# Notebook: A Nanobody Against an Anti-Sigma Factor Antagonist

The problem is a mixed surface: a greasy helical strip, broken by small polar residues and edged with charge. A binder has to bury oily side chains there without stranding polar ones.

The target is an anti-sigma factor antagonist from a Eubacteriales Family XIII bacterium, possibly one domain of a longer protein. Such proteins free sigma factors by binding the anti-sigma factors that restrain them.

Target sequence: MSLKIQSKFNEELEKWDFVAAGEVDISTAPQLRELLNGAYQEKKADILIHMDDLTYIDSTGLGVIIGAFGRMQENKNKITLINPKENIKKLLSITSLDRILCSEI

The starting binder is a nanobody, numbered sequentially along the chain shown.

Starting binder sequence: QVQLQESGGGLVQPGGSLRLSCAASGDGSSDYLMGWYRQAPGHQRELVAVKAEDGIAIYTESVKGRFTISRDNARKMVYLQMNSLKPEDTAVYYCNALPGPGKGSPGLGPAYWGQGTQVTVSS

Modelled complex:
């Protein structure tokens, strides 16, 4: 069991809540891509990705998130990563992506 | 393991242009998330541009509209076209590759960095 994703539109915040658990790698990244794109096509809104139970993400997974973020900027929407584990925080820090994806922008 | 080599830096007047190149070699180098970073004296290394899937690129605000990142996977090259250069663009520019799938310990592999190429914008 490599990746589980749950998604729900949060009517109070008017944002998508995604909960990702497990691992994002080359074999599971397409699932994440399809769900992010599908949610945004359904409703143009900010996306929150809760990562409390995500244990691994690599450059393939980051590329999916960055691609979705770039497509969303057209409507001034953003993706925010919530509670990444320490290993993922380090990856985001090394790439400086935490300044884009872990703050309210 | 990926090896990165930057080139194309130099001295240029304000308003000038330079094209930086990064040659990538090694196993699976076309699958890596590639980007350009820079470090000015006395500052931390900062992101300049990163190339996402589907041709989408993200830039730091200070270079938007002036810099363009591009990638040639067939030649294993990443480029940074820098136009309308300003003195504040003076820095050592680094190419970076984040590790691809299938390496070592879960969650973390080493990021790969080139040696850097100096860009100096001065009259």
């Amino acid at each position: 069991m490599s990746l589980k994703i749950q998604s729900k539109f949060n009517e109070e915040l008017e944002k998508w809540d995604f909960v990702a658990a497990g691992e994002v790698d080359i074999s599971t990244a397409p699932q994440l891509r399809e769900l992010l794109n599908g949610a945004y096509q359904e409703k143009k809104a900010d996306i929150l990705i809760h990562m409390d139970d995500l244990t691994y993400i690599d450059s393939t997974g980051l590329g999916v998130i960055i691609g979705a973020f770039g497509r969303m900027q057209e409507n001034k929407n953003k993706i925010t990563l919530i509670n990444p584990k320490e290993n993922i925080k380090k990856l985001l820090s090394i790439t400086s992506l935490d300044r884009i994806l872990c703050s309210e922008i | 393991q990926v090896q990165l080599q930057e080139s194309g830096g130099g001295l240029v007047q304000p308003g000038g242009s330079l094209r930086l190149s990064c040659a990538a070699s090694g196993d699976g180098s076309s699958d890596y998330l590639m980007g350009w970073y820079r470090q000015a004296p006395g500052h931390q290394r900062e992101l300049v541009a990163v190339k996402a899937e589907d041709g989408i690129a993200i830039y730091t605000e200070s270079v938007k509209g002036r810099f363009t990142i591009s990638r040639d996977n067939a030649r294993k090259m990443v480029y940074l076209q820098m136009n309308s250069l300003k003195p504040e663009d003076t820095a050592v520019y680094y190419c970076n590759a984040l590790p691809g799938p299938g390496k070592g310990s879960p969650g973390l592999g080493p990021a790969y960095w080139g040696q850097g190429t100096q860009v100096t914008v001065s009259s």

Every structure here is a computed model, and every reported effect rests on an interface score from a structure prediction model; nothing has been measured.

In the starting model, binder L33 (CDR1), V50, A52 and I58 (CDR2) gather around target I66, with L62 and F69 nearby. Binder L98 (CDR3) reaches target L91 and T95. At the edge, binder E53 and D54 form salt bridges with target R33 and R71. Each round below changes the current lead, which at first is this starting binder.

## Round 1: L33I

The substitution is L33I, in CDR1. L33 lies against target S59, L62 and I66, so this swaps one oily side chain for another of the same size but different branching.

Predicted binding of the target by this binder deteriorates after L33I, and the starting binder remains the current lead. The model gives no reliable placement for I33, so the contacts cannot explain the loss.

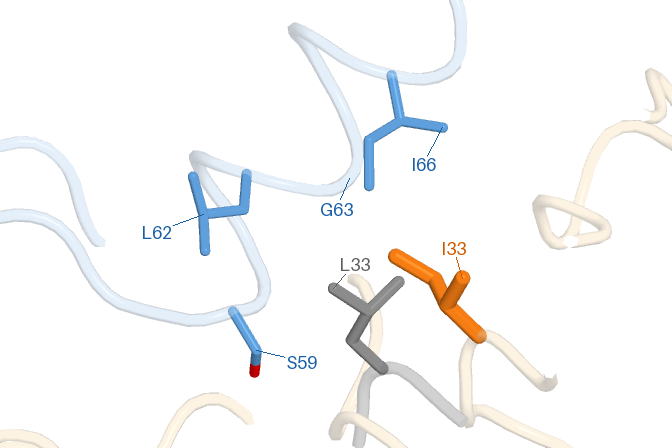
Close-up of L33I, with the old side chain in gray, the new one in orange and target residues S59, L62, G63 and I66 in blue. Only one of the repeated predictions is pictured each time, with dashes for its possible hydrogen bonds; only those that persist from model to model count as bonds in the text.

## Round 2: L33F, G100V, L108Y

Three substitutions arrive together: L33F in CDR1, and G100V and L108Y in CDR3. L33 covers target S59, L62 and I66; G100 only grazes S59; L108 rests on N87.

The sequence containing L33F, G100V and L108Y is predicted to bind the target far more loosely. The lead is unchanged. None of the new side chains is placed with confidence. All three add bulk, which may be hard to accommodate, but the trio cannot show which one matters.

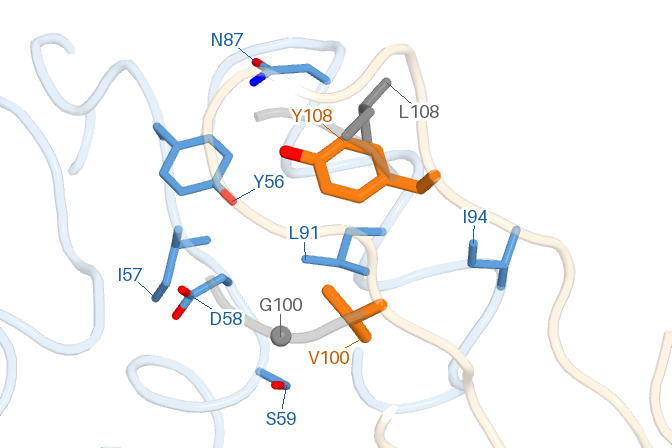
Close-up of G100V and L108Y near target residues S59, N87 and L91.

## Round 3: E53M, I58T

Both substitutions are in CDR2. E53 forms a salt bridge with target R33 and also touches G63 and V64. I58 sits on I66 and F69. E53M removes a negative charge; I58T replaces an oily side chain with a smaller, more polar one.

With E53M and I58T introduced, the predicted affinity of the binder for the target falls, and the lead stays as it was. The new contacts are too uncertain to read. Lost charge pairing and lost greasy surface are both plausible causes, and the pair does not separate them.

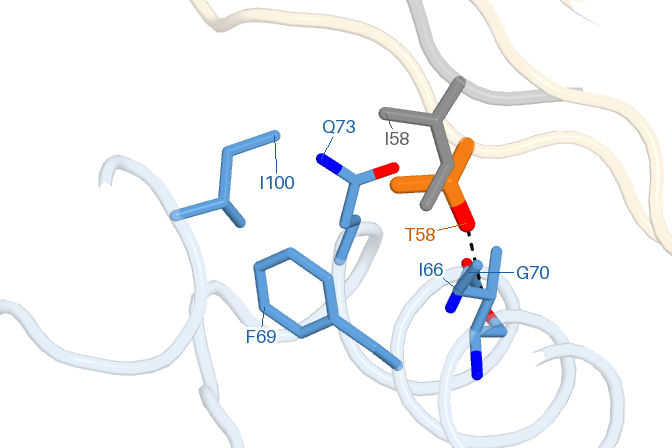
Close-up of I58T beside target residues I66, F69, G70, Q73 and I100.

## Round 4: L108I

L108I is a conservative substitution in CDR3, where L108 rests on target N87.

With L108I in place, the binder is predicted to match the current lead, which is kept. I108 now touches target L91 rather than N87. Both versions offer a similar oily surface, which probably explains the small effect.

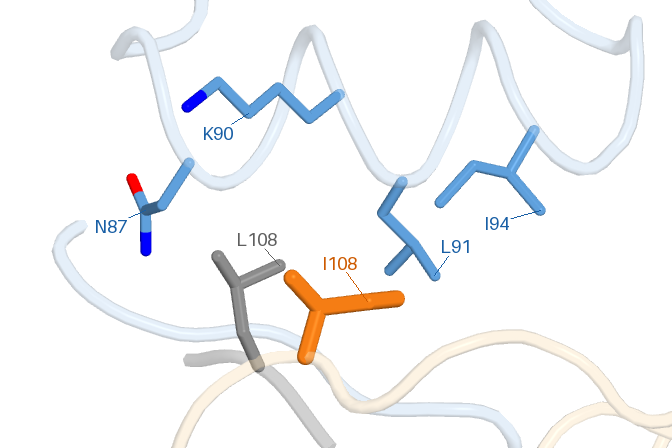
Close-up of L108I with target residues N87, K90, L91 and I94.

## Round 5: L33E, E53D

L33E puts a negative charge in CDR1 where L33 meets target S59, L62 and I66. E53D, in CDR2, keeps the charge but shortens the side chain that bridges to R33 and touches G63 and V64.

Carrying L33E and E53D, the binder is probably a much weaker binder than the current lead, so neither is carried forward. Neither new residue has a trustworthy pose. A charge facing oily L62 and I66 is a likely problem, though E53D may contribute.

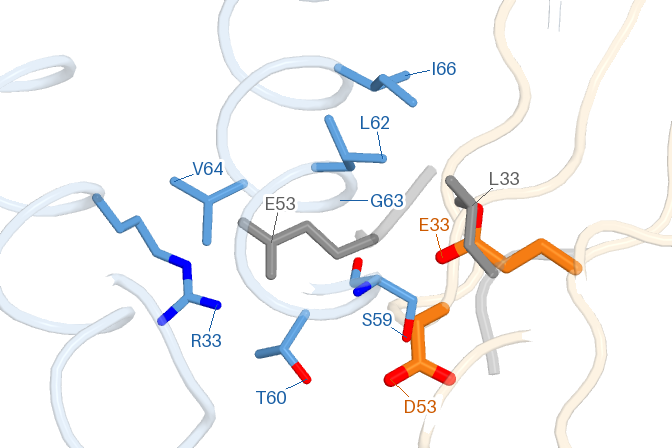
Close-up of L33E and E53D near target residues R33, S59, L62, G63 and I66.

## Round 6: I56Y, A57P, P106R

Two substitutions fall in CDR2 and one in CDR3. I56 covers target G67, G70 and R71. A57 makes no lasting contact, and P106 only brushes Y56 and N87. The changes bring in an aromatic ring, a rigid proline and a positive charge.

Annotation for I56Y, A57P and P106R: probably a better binder. All three enter the current lead.

Y56 still covers G70 and R71, while P57 comes lightly near G70 and Q73. R106 gains the most: salt bridges with target E23 and D25, plus contact with M1 and Y56. Opposite charges meeting there may well help, but the three changes were not tested separately.

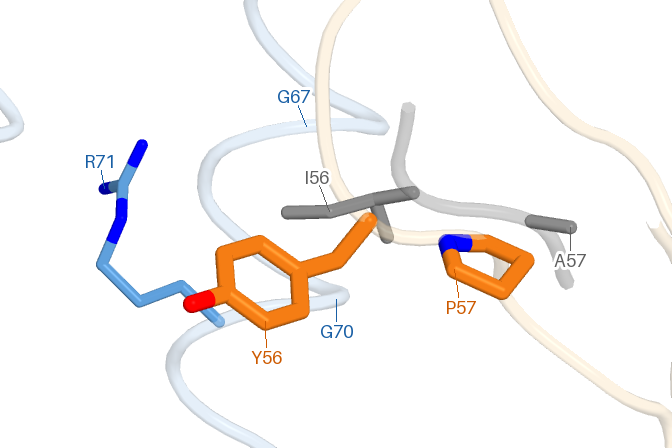
Close-up of I56Y and A57P over target residues G67, G70 and R71.

## Round 7: L33F

L33F is now tried alone, on the new lead, where L33 touches target L62 and I66.

Predicted binding of the target by this binder deteriorates sharply after L33F, and the lead keeps L33. F33 actually gains contacts, reaching T95 and L97 as well as L62 and I66, but binder V50 loses its hold on I66. The larger ring may be crowding its neighbor.

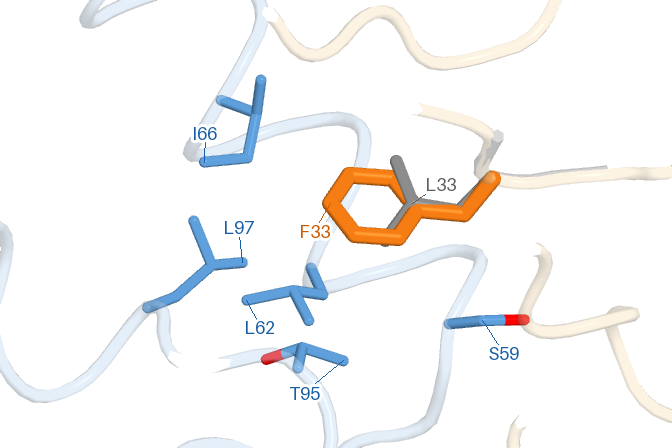
Close-up of L33F among target residues S59, L62, I66, T95 and L97.

## Round 8: L33S, L108F, A111L

L33S shrinks the CDR1 side chain that touches target L62 and I66. In CDR3, L108F enlarges a residue resting on L91, and A111L enlarges one that comes only lightly near I94.

The sequence containing L33S, L108F and A111L is predicted to bind the target more loosely, and the lead stands. F108 reaches K90, L91 and I94, and L111 reaches T95, yet S33 makes only slight contact and the whole pose shifts. Small, polar serine probably fills the oily site poorly, though the other two changes could share the blame.

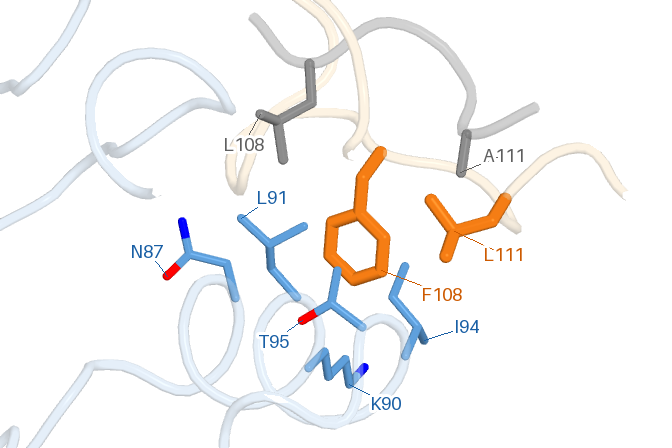
Close-up of L108F and A111L, with the old binder laid onto the new pose, near target residues N87, K90, L91, I94 and T95.

## Round 9: D31Y

D31, in CDR1, lightly touches target T60. D31Y trades its negative charge for an aromatic ring.

With D31Y introduced, the predicted affinity of the binder for the target holds steady, and the lead is retained. Y31 has no lasting contact with the target. Little was held here, so little seems to be lost.

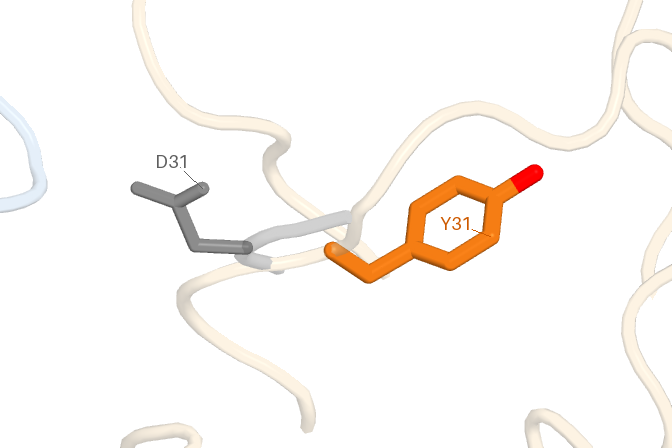
Close-up of D31Y, with the old binder laid onto the new pose and no target residue close enough to be drawn.

## Round 10: Y32D, L33I

Two neighbors in CDR1 change together. Y32 makes no steady contact with the target, while L33 touches L62 and I66. Y32D adds a negative charge; L33I returns, this time in a different background.

With Y32D and L33I in place, the binder is predicted to outbind the current lead, and both are carried forward.

I33 now meets target S59, L62 and I66, and D32 lies near S59. Next door, D31 gains a backbone hydrogen bond to S59 and another hydrogen bond to T60. A polar loop tip beside these two hydroxyl-bearing residues is a sensible match, but the gain belongs to the pair.

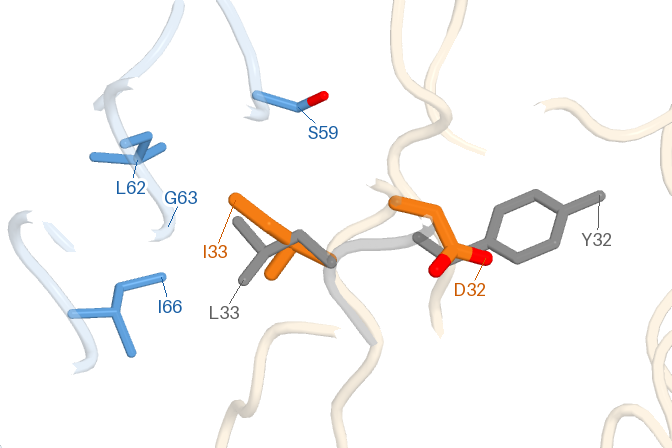
Close-up of Y32D and L33I near target residues S59, L62, G63 and I66.

## Round 11: S30R

S30, also in CDR1, has no steady target contact. S30R gives it a long, positively charged side chain.

Carrying S30R, the binder is probably no different from the current lead, which keeps S30. R30 finds no steady partner either. Contacts elsewhere are exchanged: P99 regains a backbone hydrogen bond to S59, while D31 loses its bond to T60.

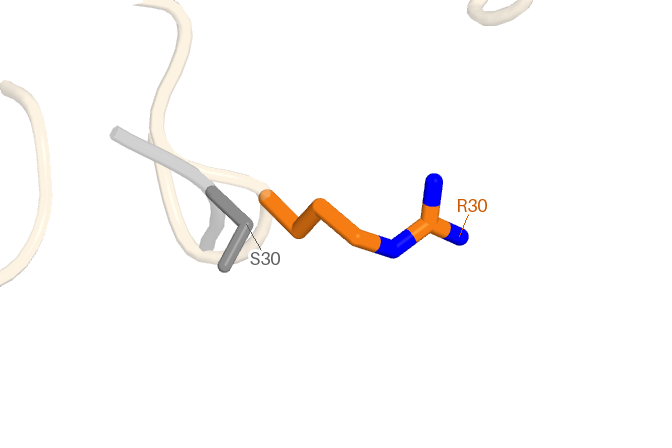
Close-up of S30R, with no target residue close enough to be drawn.

## Round 12: I58L

I58, in CDR2, sits against target I66 and F69. I58L keeps the size and oiliness but moves the branch point.

Annotation for I58L: probably a better binder. It joins the current lead.

L58 keeps I66 and F69 and adds G70 and Q73. This is a single change, so the predicted gain is its own, and the wider oily contact is a reasonable explanation.

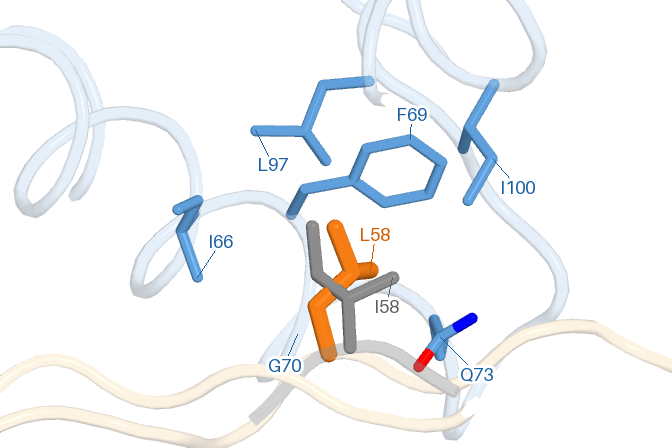
Close-up of I58L over target residues I66, F69, G70, Q73, L97 and I100.

## Round 13: Y59W

Y59, in CDR2, makes a backbone hydrogen bond to target Q73. Y59W swaps one aromatic side chain for a larger one.

Predicted binding of the target by this binder deteriorates after Y59W, so Y59 stays. The backbone bond survives, K64 gains a hydrogen bond to the backbone of Q73, and L108 gains contact with N87. These contacts do not account for the loss.

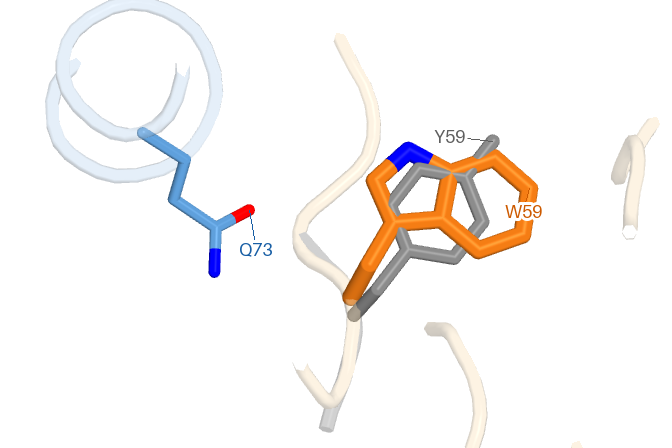
Close-up of Y59W beside target residue Q73.

## Round 14: E53A, Y56G, G104V

E53A and Y56G are in CDR2, G104V in CDR3. In the current lead, Y56 covers target G67, G70 and R71, while E53 and G104 have no steady contact.

The sequence containing E53A, Y56G and G104V is predicted to bind the target far more loosely, and the lead is unchanged. G56 keeps only slight contact with I66 and G67. D31 and R45 lose backbone hydrogen bonds to S59 and R99. Losing the tyrosine side chain is the likeliest cause, though the trio does not prove it.

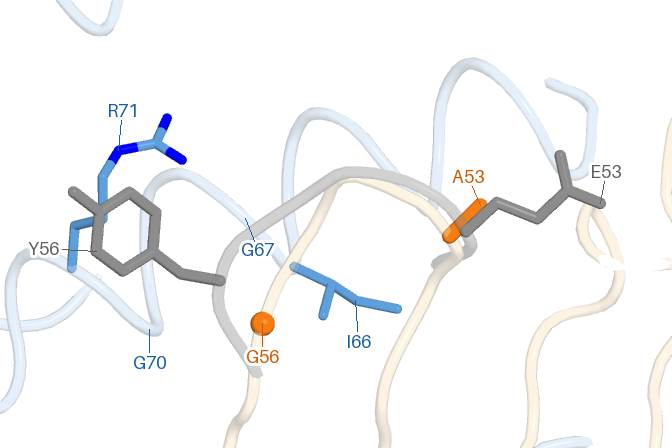
Close-up of E53A and Y56G near target residues I66, G67, G70 and R71.

## Round 15: P99L

P99, in CDR3, comes only lightly near target S59. P99L replaces a rigid residue with a flexible, oily one.

With P99L introduced, the predicted affinity of the binder for the target holds steady, and P99 is kept. L99 has the same slight contact with S59, consistent with a position that carries little of the interface.

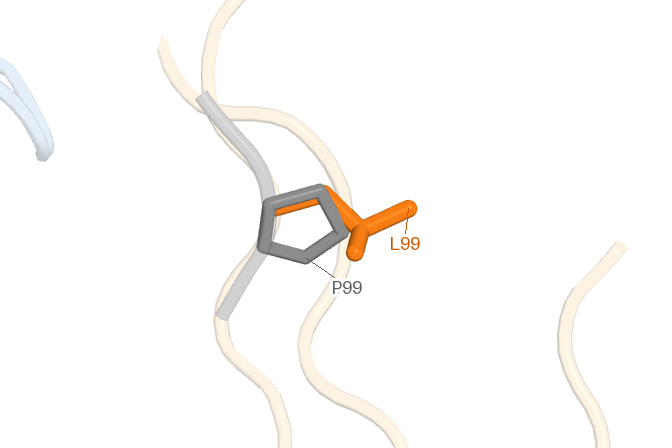
Close-up of P99L, with no target residue close enough to be drawn.

## Round 16: D31F

D31 now makes a backbone hydrogen bond to target S59 and touches T60. D31F replaces its charged side chain with an oily ring.

With D31F in place, the binder is predicted to match the current lead, which keeps D31. F31 has no steady contact, and G100 loses its backbone bond to S59. D32, however, now hydrogen-bonds to S59 and to the backbone of T60, which may compensate.

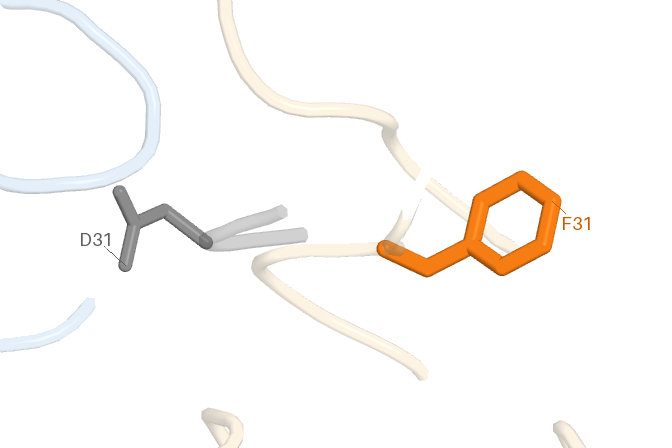
Close-up of D31F, with the old binder laid onto the new pose and no target residue close enough to be drawn.

## Round 17: I33E, G100Y, R106I

I33E, in CDR1, places a charge where I33 meets target S59, L62, G63 and I66. In CDR3, G100Y adds bulk where G100 makes a backbone hydrogen bond to S59, and R106I removes the charge that bridges to E23 and the side chain that touches M1 and Y56.

Carrying I33E, G100Y and R106I, the binder is probably a much weaker binder than the current lead, which stands. No new contact can be read with confidence. Each change could plausibly hurt, and the round does not rank them.

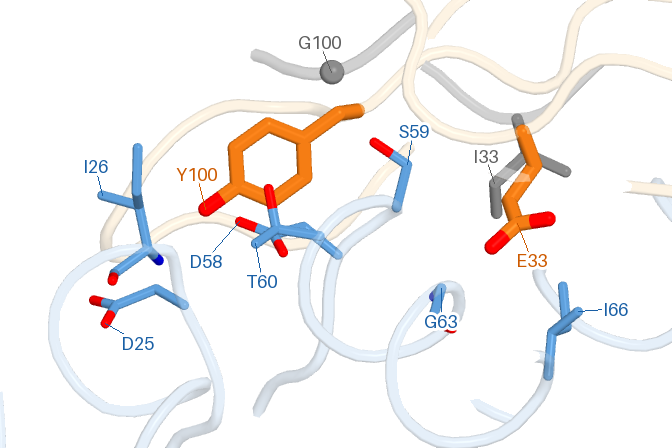
Close-up of I33E and G100Y, with the variant laid onto the earlier design's pose, near target residues S59, T60, G63 and I66.

## Round 18: D31G

D31G removes the side chain at position 31 altogether. D31 makes a backbone hydrogen bond to target S59 and touches T60.

Annotation for D31G: probably a neutral change. The lead keeps D31. G31 makes no steady contact and G100 loses its backbone bond to S59, but D32 again hydrogen-bonds to S59, perhaps making up the difference.

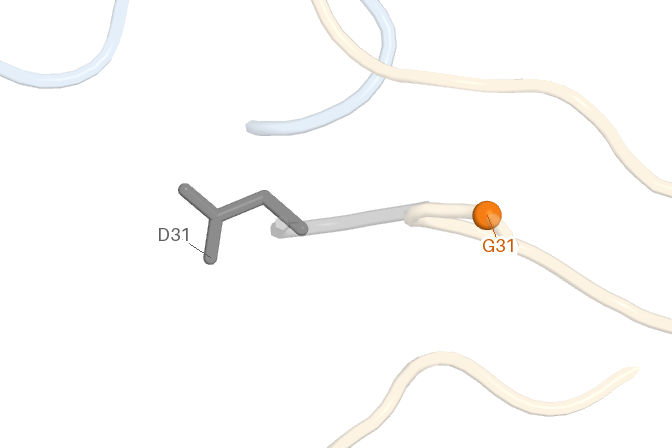
Close-up of D31G, with the old binder laid onto the new pose and no target residue close enough to be drawn.

## The final design

The best design is the lead set in round 12, carrying Y32D, L33I, I56Y, A57P, I58L and P106R. It is predicted to bind far better than the starting binder, with a confidently modelled interface.

Final binder sequence: QVQLQESGGGLVQPGGSLRLSCAASGDGSSDDIMGWYRQAPGHQRELVAVKAEDGYPLYTESVKGRFTISRDNARKMVYLQMNSLKPEDTAVYYCNALPGPGKGSRGLGPAYWGQGTQVTVSS

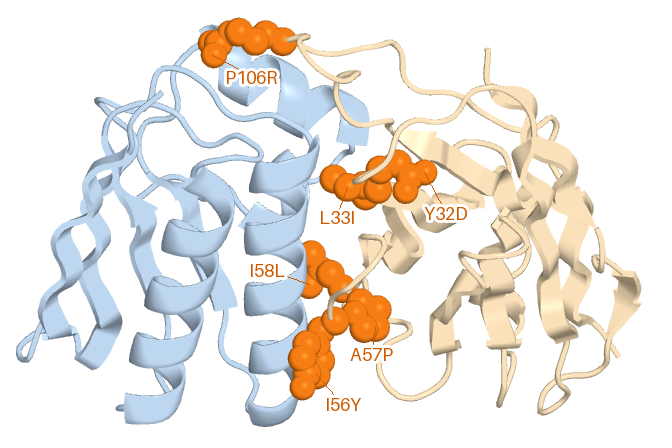
The whole final complex, with the target in pale blue, the binder in pale orange and the side chains that differ from the start as orange spheres.

## What this target wants from a binder

The predictions favor a greasy center. Position 33 faces target L62 and I66 and needs a mid-sized oily side chain. Phenylalanine alone is costly, and variants with glutamate or serine also lose. Isoleucine depends on context: it loses alone in the starting binder but belongs to a winning pair with Y32D. Position 58 favors leucine, which spans I66, F69, G70 and Q73.

Position 56 appears to want tyrosine over G67, G70 and R71, and position 106 arginine near E23 and D25. Both rest on combined changes, so that advice is provisional. Position 59 favors tyrosine over tryptophan, for reasons the contacts leave open.

Position 108 tolerates leucine or isoleucine; its aromatic variants lost only in company. Glycine at 100 looks worth keeping, since both bulkier versions sat in losing sets. Positions 30, 31 and 99 are forgiving in the single changes tried. What the predictions most advise against is charge or excess bulk at position 33.